Side-chain replacements in a nanobody against a DUF2551 protein

The target is a DUF2551 domain-containing protein from Methanohalobium: MDSLQLKIKHRLQKFIEKDEDGVRSNILCVFLNKNKLTIDDLYSIITTKYNISRNSVASMVGYIQSKLGIIQSYKKDYKSPTVYYLKDKYAFIIKMVLKQKFTVS

The starting binder is this nanobody, numbered sequentially along its chain: QVQLQESGGGLVQAGGSLRLSCAASGTDISYDHMGWYRQAPGKQREWVAGILGFGATGYADFVKGRFTISRDNAKNTVFLQMNSLKPEDTAVYYCNRFGFRTREPLGPWGKGTQVTVSS

Every structure and binding change described here is a computational prediction, not a measurement.

What does Phe54Ser + Phe98His + Arg101Trp do to the starting binder? In CDR2, Phe54 rests against target Leu32, Lys95 and Leu98. In CDR3, Phe98 meets target Phe102, and Arg101 lies along target Glu17 and Asp19.

Prediction: Computed binding goes down sharply, and the model cannot place the variant reliably. Losing hydrophobic surface or a positive charge beside acidic residues could each contribute.

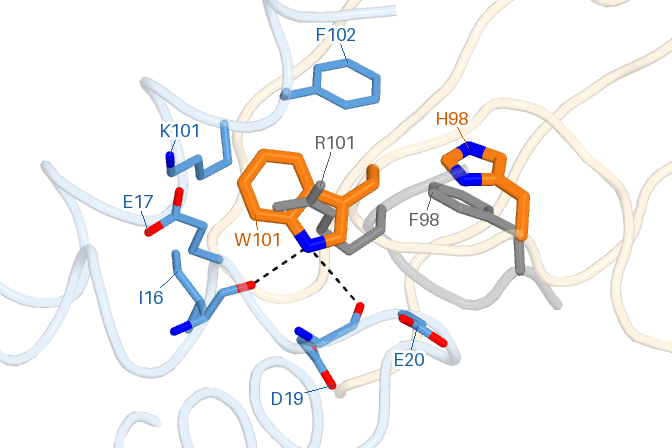
Arg101Trp and Phe98His near target Glu17, Asp19 and Phe102, with old side chains gray, new ones orange and target residues blue. The close-ups each come from a single predicted structure, whose polar contacts are dashed; the discussion ignores those that don't recur across predictions.

How does Gly99Asn fare on its own? This CDR3 glycine only grazes target Asp21, Gly22 and Ser25.

Prediction: The calculation strongly favors it, and it becomes the current lead. Asn99 hydrogen-bonds to the backbone of target Glu20, probably anchoring CDR3 with an amide that glycine lacks. Hydrogen bonds also appear in CDR1, from binder Thr27 to target Thr48, the Asp28 backbone to target Lys49, and Tyr31 to target Lys34.

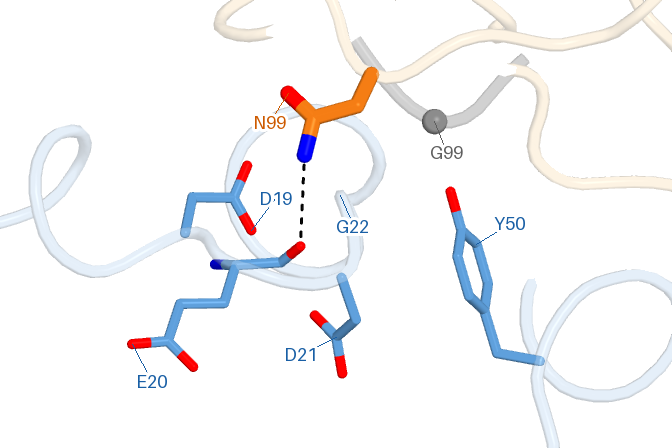
Gly99Asn beside the target loop from Asp19 to Gly22.

What follows from Gly53Thr + Phe54Tyr + Arg103Leu? In CDR2, Gly53 skims target Cys29 and Asn33, while Phe54 contacts target Leu32, Lys95, Leu98 and Lys99. Arg103 in CDR3 brushes target Phe102 and Ser105.

Prediction: The variant is much less likely to bind, by the model, and has no dependable docked position. Extra bulk in CDR2 may crowd the target, though no replacement is isolated.

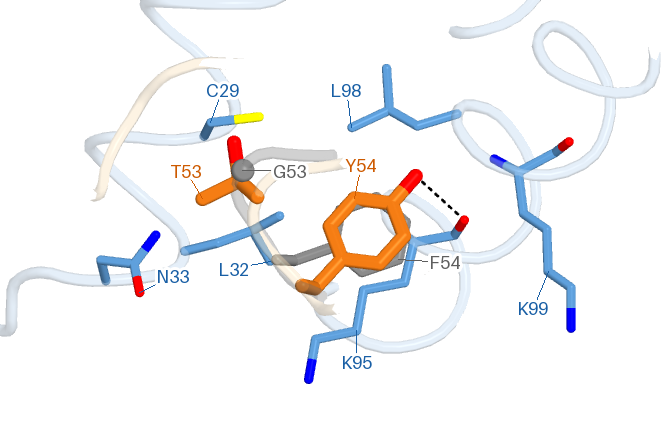
Phe54Tyr and Gly53Thr near target Cys29, Leu32, Asn33 and Leu98.

How about His33Phe + Phe54Ser + Gly58Ala? His33 in CDR1 hydrogen-bonds to target Ser25, binder Phe54 covers the patch around target Leu32 and Leu98, and Gly58 in CDR2 just reaches target Phe102.

Prediction: The modelled interaction gets much weaker. Binder Phe33 sits against target Ser25 and Asn26 without the hydrogen bond, Ser54 keeps only faint contact, and Ala58 meets target Phe102. Binder Asp32 and Thr27 lose their hydrogen bonds too, so disturbed polar contacts in CDR1 are one plausible cause.

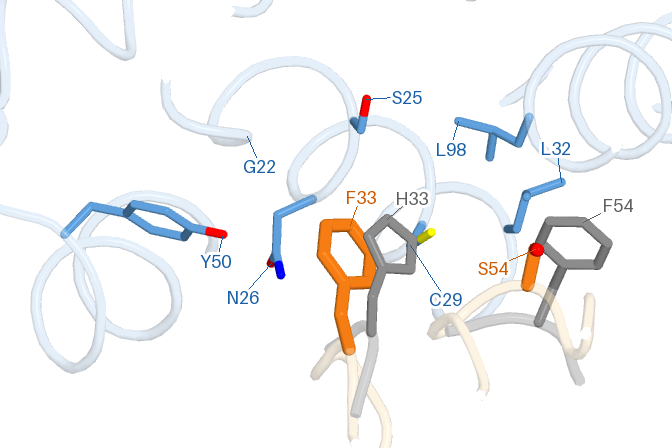
Phe54Ser and His33Phe with target Ser25, Asn26, Leu32 and Leu98.

Where does Thr27Trp + Arg101Ala + Arg103Thr take the binder? Its Thr27 bonds to target Thr48 and touches Lys49. Its Arg101 contacts target Ile16, Asp19 and Lys101, bonding to the Asp19 backbone, while its Arg103 is only marginally involved.

Prediction: Computed binding falls steeply. Binder Trp27 and Thr103 find no lasting contact, and Ala101 scarcely reaches the target's acidic loop. The variant seems to give up polar anchors in both CDR1 and CDR3.

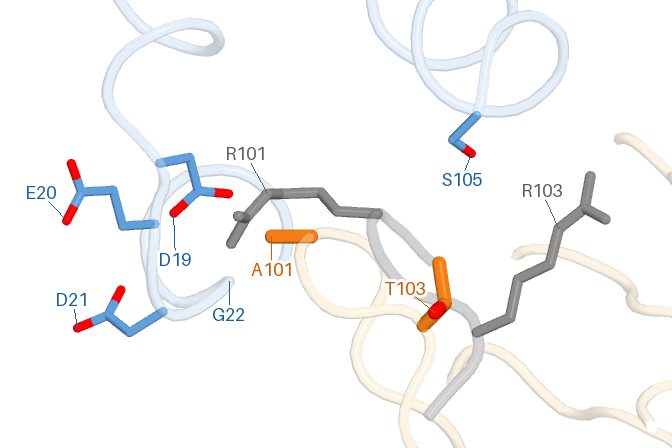
Arg101Ala and Arg103Thr near target Asp19, Glu20 and Ser105, with the old binder overlaid on the new pose.

What is the effect of Asp32Glu + Ala56Thr? Asp32 in CDR1 forms a salt bridge with target Lys49 and a hydrogen bond with target Asn26. Ala56 in CDR2 leans on target Lys99.

Prediction: The pair is predicted to weaken binding greatly. Binder Glu32 keeps the salt bridge but loses the hydrogen bond, while Thr56 adds contact with target Phe102. Binder Thr27 and Asp28 also lose their bonds, suggesting that the longer acid shifts CDR1.

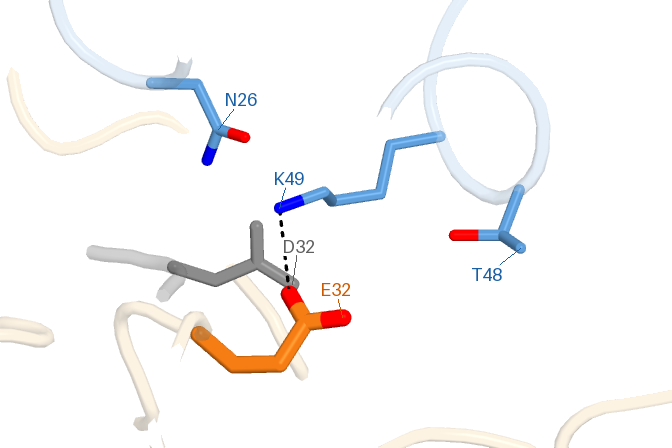
Asp32Glu among target Asn26, Thr48 and Lys49.

What comes of Tyr31Phe + Phe54Ser + Leu106Ala? Tyr31 in CDR1 nestles among target Val30, Asn33, Lys34 and Ile45, hydrogen-bonding to Lys34 and, through its backbone, to Asn26. Binder Phe54 covers the target's Leu32 patch, and Leu106 in CDR3 grazes target Asp21 and Tyr50.

Prediction: Computed binding goes up, and all three replacements enter the current lead. Binder Phe31 keeps the ring contacts and backbone bond, so the hydroxyl appears dispensable. Ser54 makes only light contact and Ala106 nothing steady, leaving the gain unexplained by the contacts. The earlier losses involving Phe54Ser may have come from its companions.

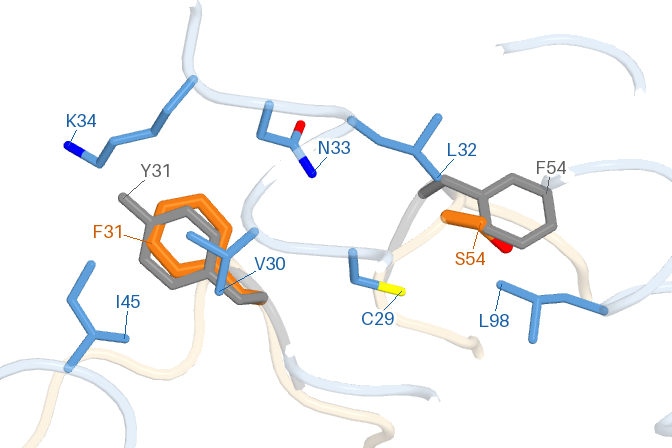
Tyr31Phe and Phe54Ser with target Val30, Leu32, Lys34 and Ile45.

What happens with Asp32Trp alone? The binder's aspartate still links target Asn26 and Lys49.

Prediction: The calculation heavily disfavors it and finds no trustworthy arrangement of the complex. Tryptophan removes the charge and adds a large ring. Together with the glutamate variant, this suggests that the site suits a short acid.

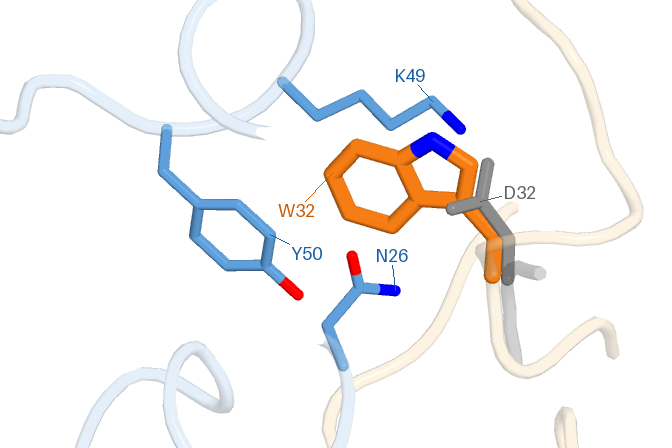
Asp32Trp near target Asn26, Lys49 and Tyr50, with the variant overlaid on the earlier design's pose.

What if Phe31Tyr + Ser54Phe + Asn99Gly restores three starting residues? Binder Phe31 occupies the patch around target Val30 and Ile45, Ser54 skims target Leu32 and Leu98, and Asn99 bonds to the backbone of target Glu20.

Prediction: The modelled interaction becomes far weaker. Both restored rings contact the target, but Gly99 loses its bond, and binder Arg101 loses its bonds to the backbone of target Glu17 and Asp19. Given the earlier effect of Gly99Asn alone, removing the asparagine is the likeliest cause.

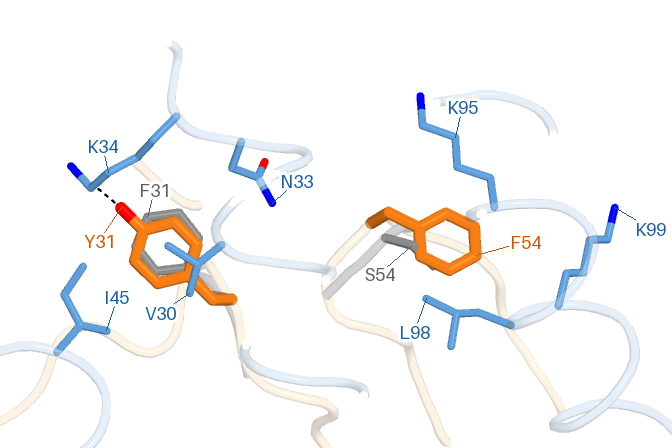
Phe31Tyr and Ser54Phe near target Val30, Ile45, Lys95 and Leu98.

How does the model respond to Phe31Leu + Gly58Asp? The binder's Phe31 ring lies against target Val30, Asn33, Lys34 and Ile45, and its Gly58 sits at the edge of target Phe102.

Prediction: Binding is much less likely, by the model, which settles on no clear placement. Leucine may fill the ring's site poorly, or aspartate may bring an unwelcome charge to a hydrophobic surface.

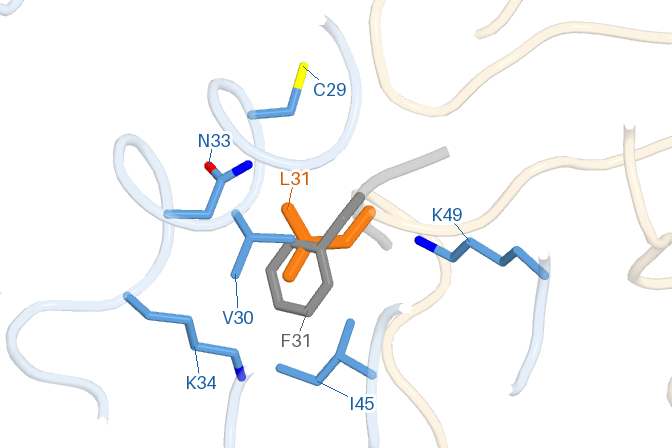
Phe31Leu with target Val30, Asn33, Lys34 and Ile45.

What does Phe98Thr + Arg103Glu change? Both binder residues engage target Phe102, Phe98 by nonpolar contact and Arg103 by a hydrogen bond to its backbone.

Prediction: Computed binding drops a long way, and the bound geometry is uncertain. Removing a ring and reversing a charge could each loosen the hold on the target's C-terminal end.

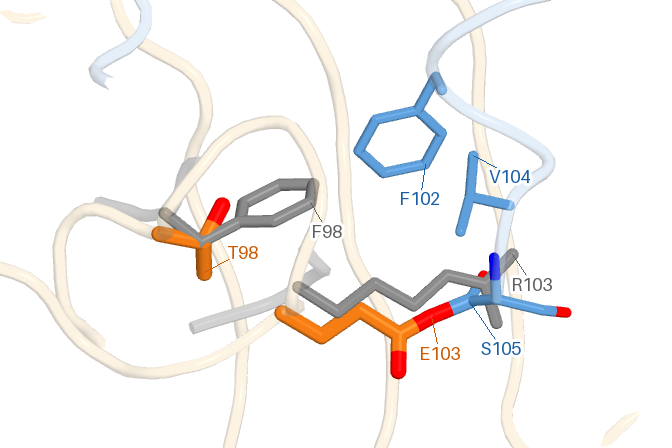
Arg103Glu and Phe98Thr beside target Phe102, Val104 and Ser105.

Which way does Leu52Val move things? Leu52 in CDR2 touches target Leu98 and Phe102.

Prediction: It is predicted to weaken binding. Val52 reaches the same partners, and binder Thr27 even regains its bond to target Thr48, so the contacts offer no clear explanation. The shorter side chain may fill the space less snugly.

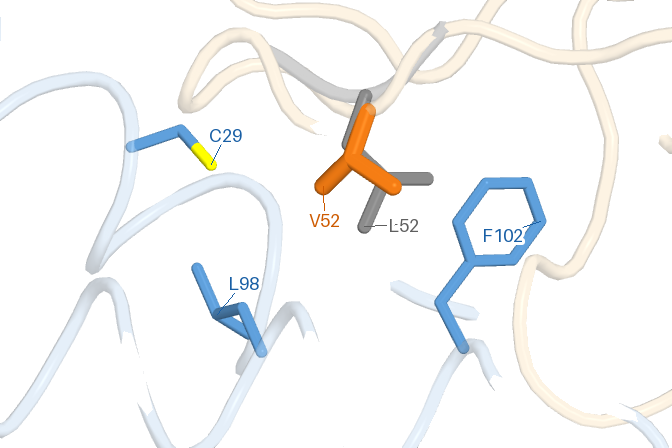
Leu52Val with target Cys29, Leu98 and Phe102.

How does Ala56Ser + Phe100Leu compare with the current lead? Binder Ala56 rests on target Lys99, and Phe100 in CDR3 sits among target Ser25, Leu98, Lys101 and Phe102.

Prediction: The modelled interaction gets stronger, making this the current lead. Ser56 keeps its contact, and Leu100 retains all but target Ser25. Binder Arg103 now lies against target Phe102 and bonds to the Lys101 backbone, and the Thr27 bond returns, although Arg101 loses its bond to target Asp19. Leucine may let CDR3 settle differently, but the serine could contribute too.

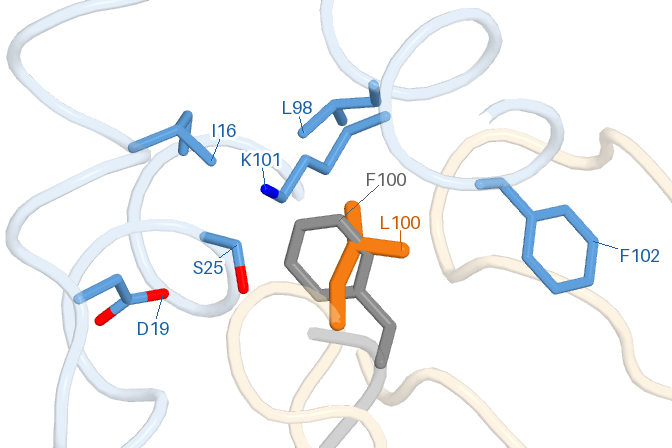
Phe100Leu among target Ser25, Leu98, Lys101 and Phe102.

What about Asp32Glu + Gly50Lys? Binder Asp32 pairs with target Asn26 and Lys49, while Gly50 in CDR2 makes glancing contact with target Phe102.

Prediction: The variant is strongly disfavored by the calculation, with no convincing complex. Glutamate may again be too long, and lysine may not fit where glycine sat.

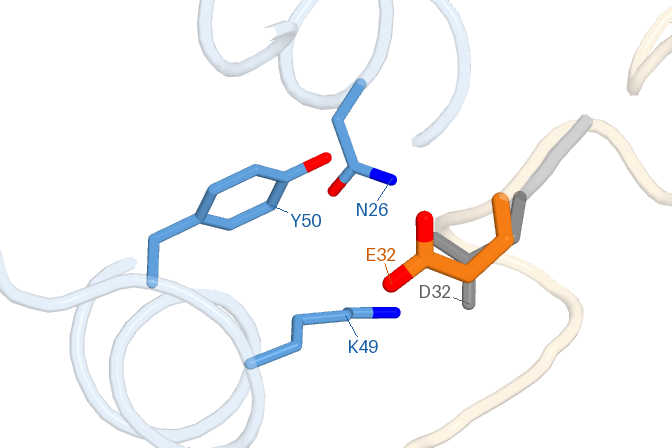
Asp32Glu near target Asn26, Lys49 and Tyr50, with the variant superimposed on the earlier design's pose.

What results from Ser56Glu + Phe98Trp? Binder Ser56 adjoins target Lys99, and binder Phe98 meets target Phe102.

Prediction: Computed binding goes down substantially. Both new side chains keep those partners, but Glu56 forms no salt bridge with the lysine. Binder Arg97, Arg101 and Arg103 lose interactions with target Lys49, Glu17 and Phe102, respectively, perhaps because the larger ring displaces CDR3.

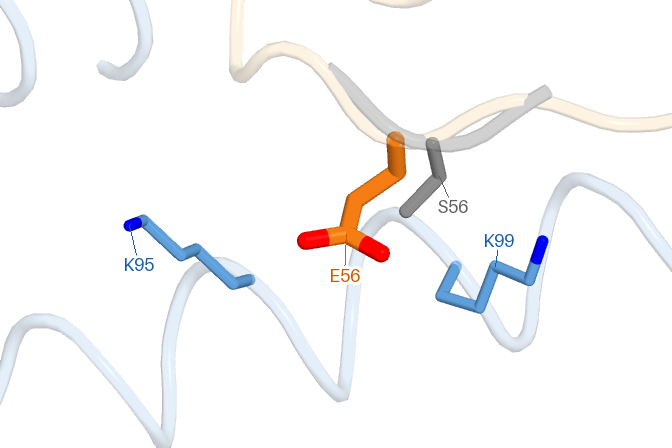
Ser56Glu beside target Lys95 and Lys99.

How does Thr27His + Arg97Tyr + Thr102Asn turn out? Binder Thr27 bonds to target Thr48. In CDR3, Arg97 lies against target Lys49, and Thr102 brushes target Glu20.

Prediction: The modelled interaction weakens greatly. Yet His27 keeps the hydrogen bond and Tyr97 the lysine contact, while Asn102 grazes target Ser105. The cost may lie elsewhere, since binder Asp28 loses its backbone bond, and His33 and Arg101 lose close contact with target Ser25 and Glu17.

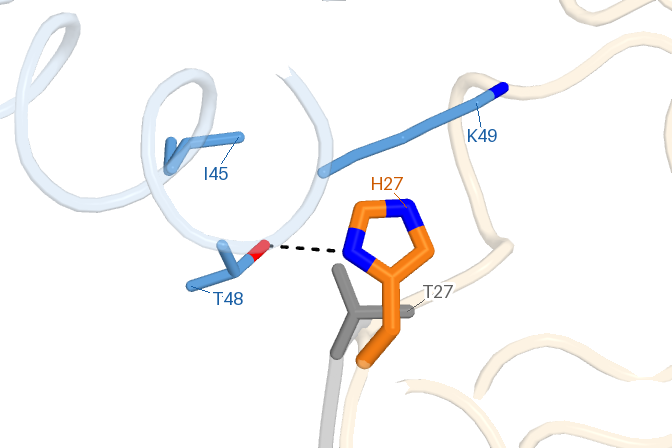
Thr27His with target Ile45, Thr48 and Lys49.

What does the calculation make of Asp28Glu + Phe31Ile + Asn99Asp? The binder's Asp28 backbone bonds to target Lys49, Phe31 contacts target Cys29, Val30, Asn33, Lys34 and Ile45, and Asn99 bonds to the backbone of target Asp19 and Glu20.

Prediction: It strongly disfavors the variant. Glu28 trades the backbone bond for a salt bridge with target Lys34, Ile31 reaches only target Val30 and Ile45, and Asp99 loses its hydrogen bonds. Aspartate lacks the amide's hydrogen-bond donor and faces an acidic loop, which probably adds to the cost of the missing ring.

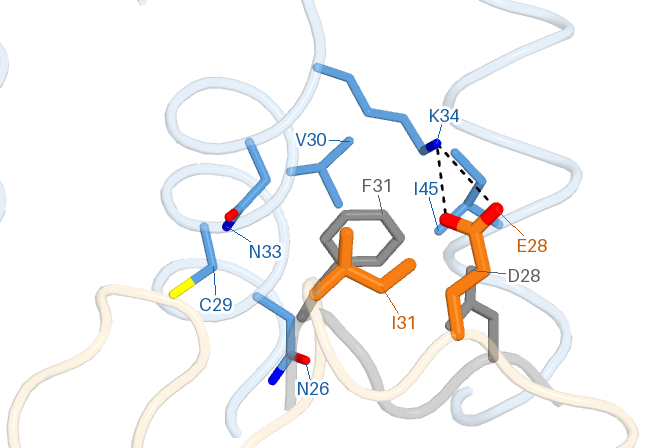
Phe31Ile and Asp28Glu near target Val30, Asn33, Lys34 and Ile45.

The best design overall carries Tyr31Phe + Phe54Ser + Ala56Ser + Gly99Asn + Phe100Leu + Leu106Ala. It has a confidently modelled interface and is predicted to bind far better than the start: QVQLQESGGGLVQAGGSLRLSCAASGTDISFDHMGWYRQAPGKQREWVAGILGSGSTGYADFVKGRFTISRDNAKNTVFLQMNSLKPEDTAVYYCNRFNLRTREPAGPWGKGTQVTVSS

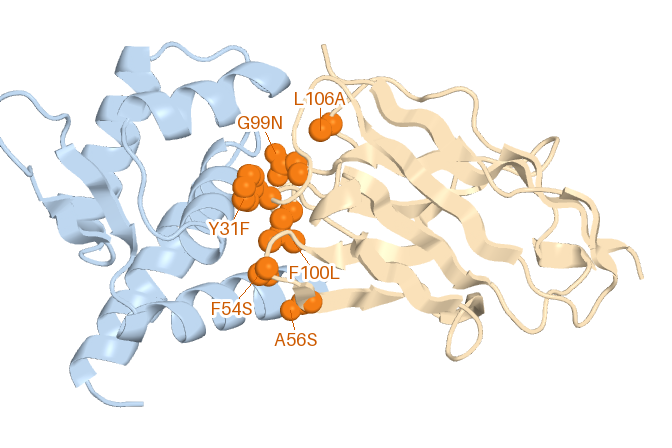
The final complex, with the target pale blue, the binder pale orange and side chains that differ from the start as orange spheres.

Against the target's acidic stretch from Glu17 to Asp21, the predictions favor hydrogen-bond donors that reach the backbone: binder Asn99, the only gain shown by a lone replacement, and Arg101. In CDR1 they favor an aromatic ring at 31 against target Val30 and Ile45, a short acid at 32 between target Asn26 and Lys49, and histidine at 33 facing target Ser25.

Around target Leu98 and Phe102, they favor a fitted hydrophobic surface of binder Trp47, Leu52, Phe98 and Leu100, with Arg103 bonding to the nearby target backbone. Small side chains suffice at binder positions 54, 56 and 106.

The predictions argue most directly against tryptophan at binder position 32 and against shortening Leu52. With less certainty, because these changes came in combinations, they also discourage glutamate at 32, aliphatic residues at 31, an acid at 99, replacing Phe98 or the CDR3 arginines, and enlarging the CDR2 glycines at 50, 53 and 58.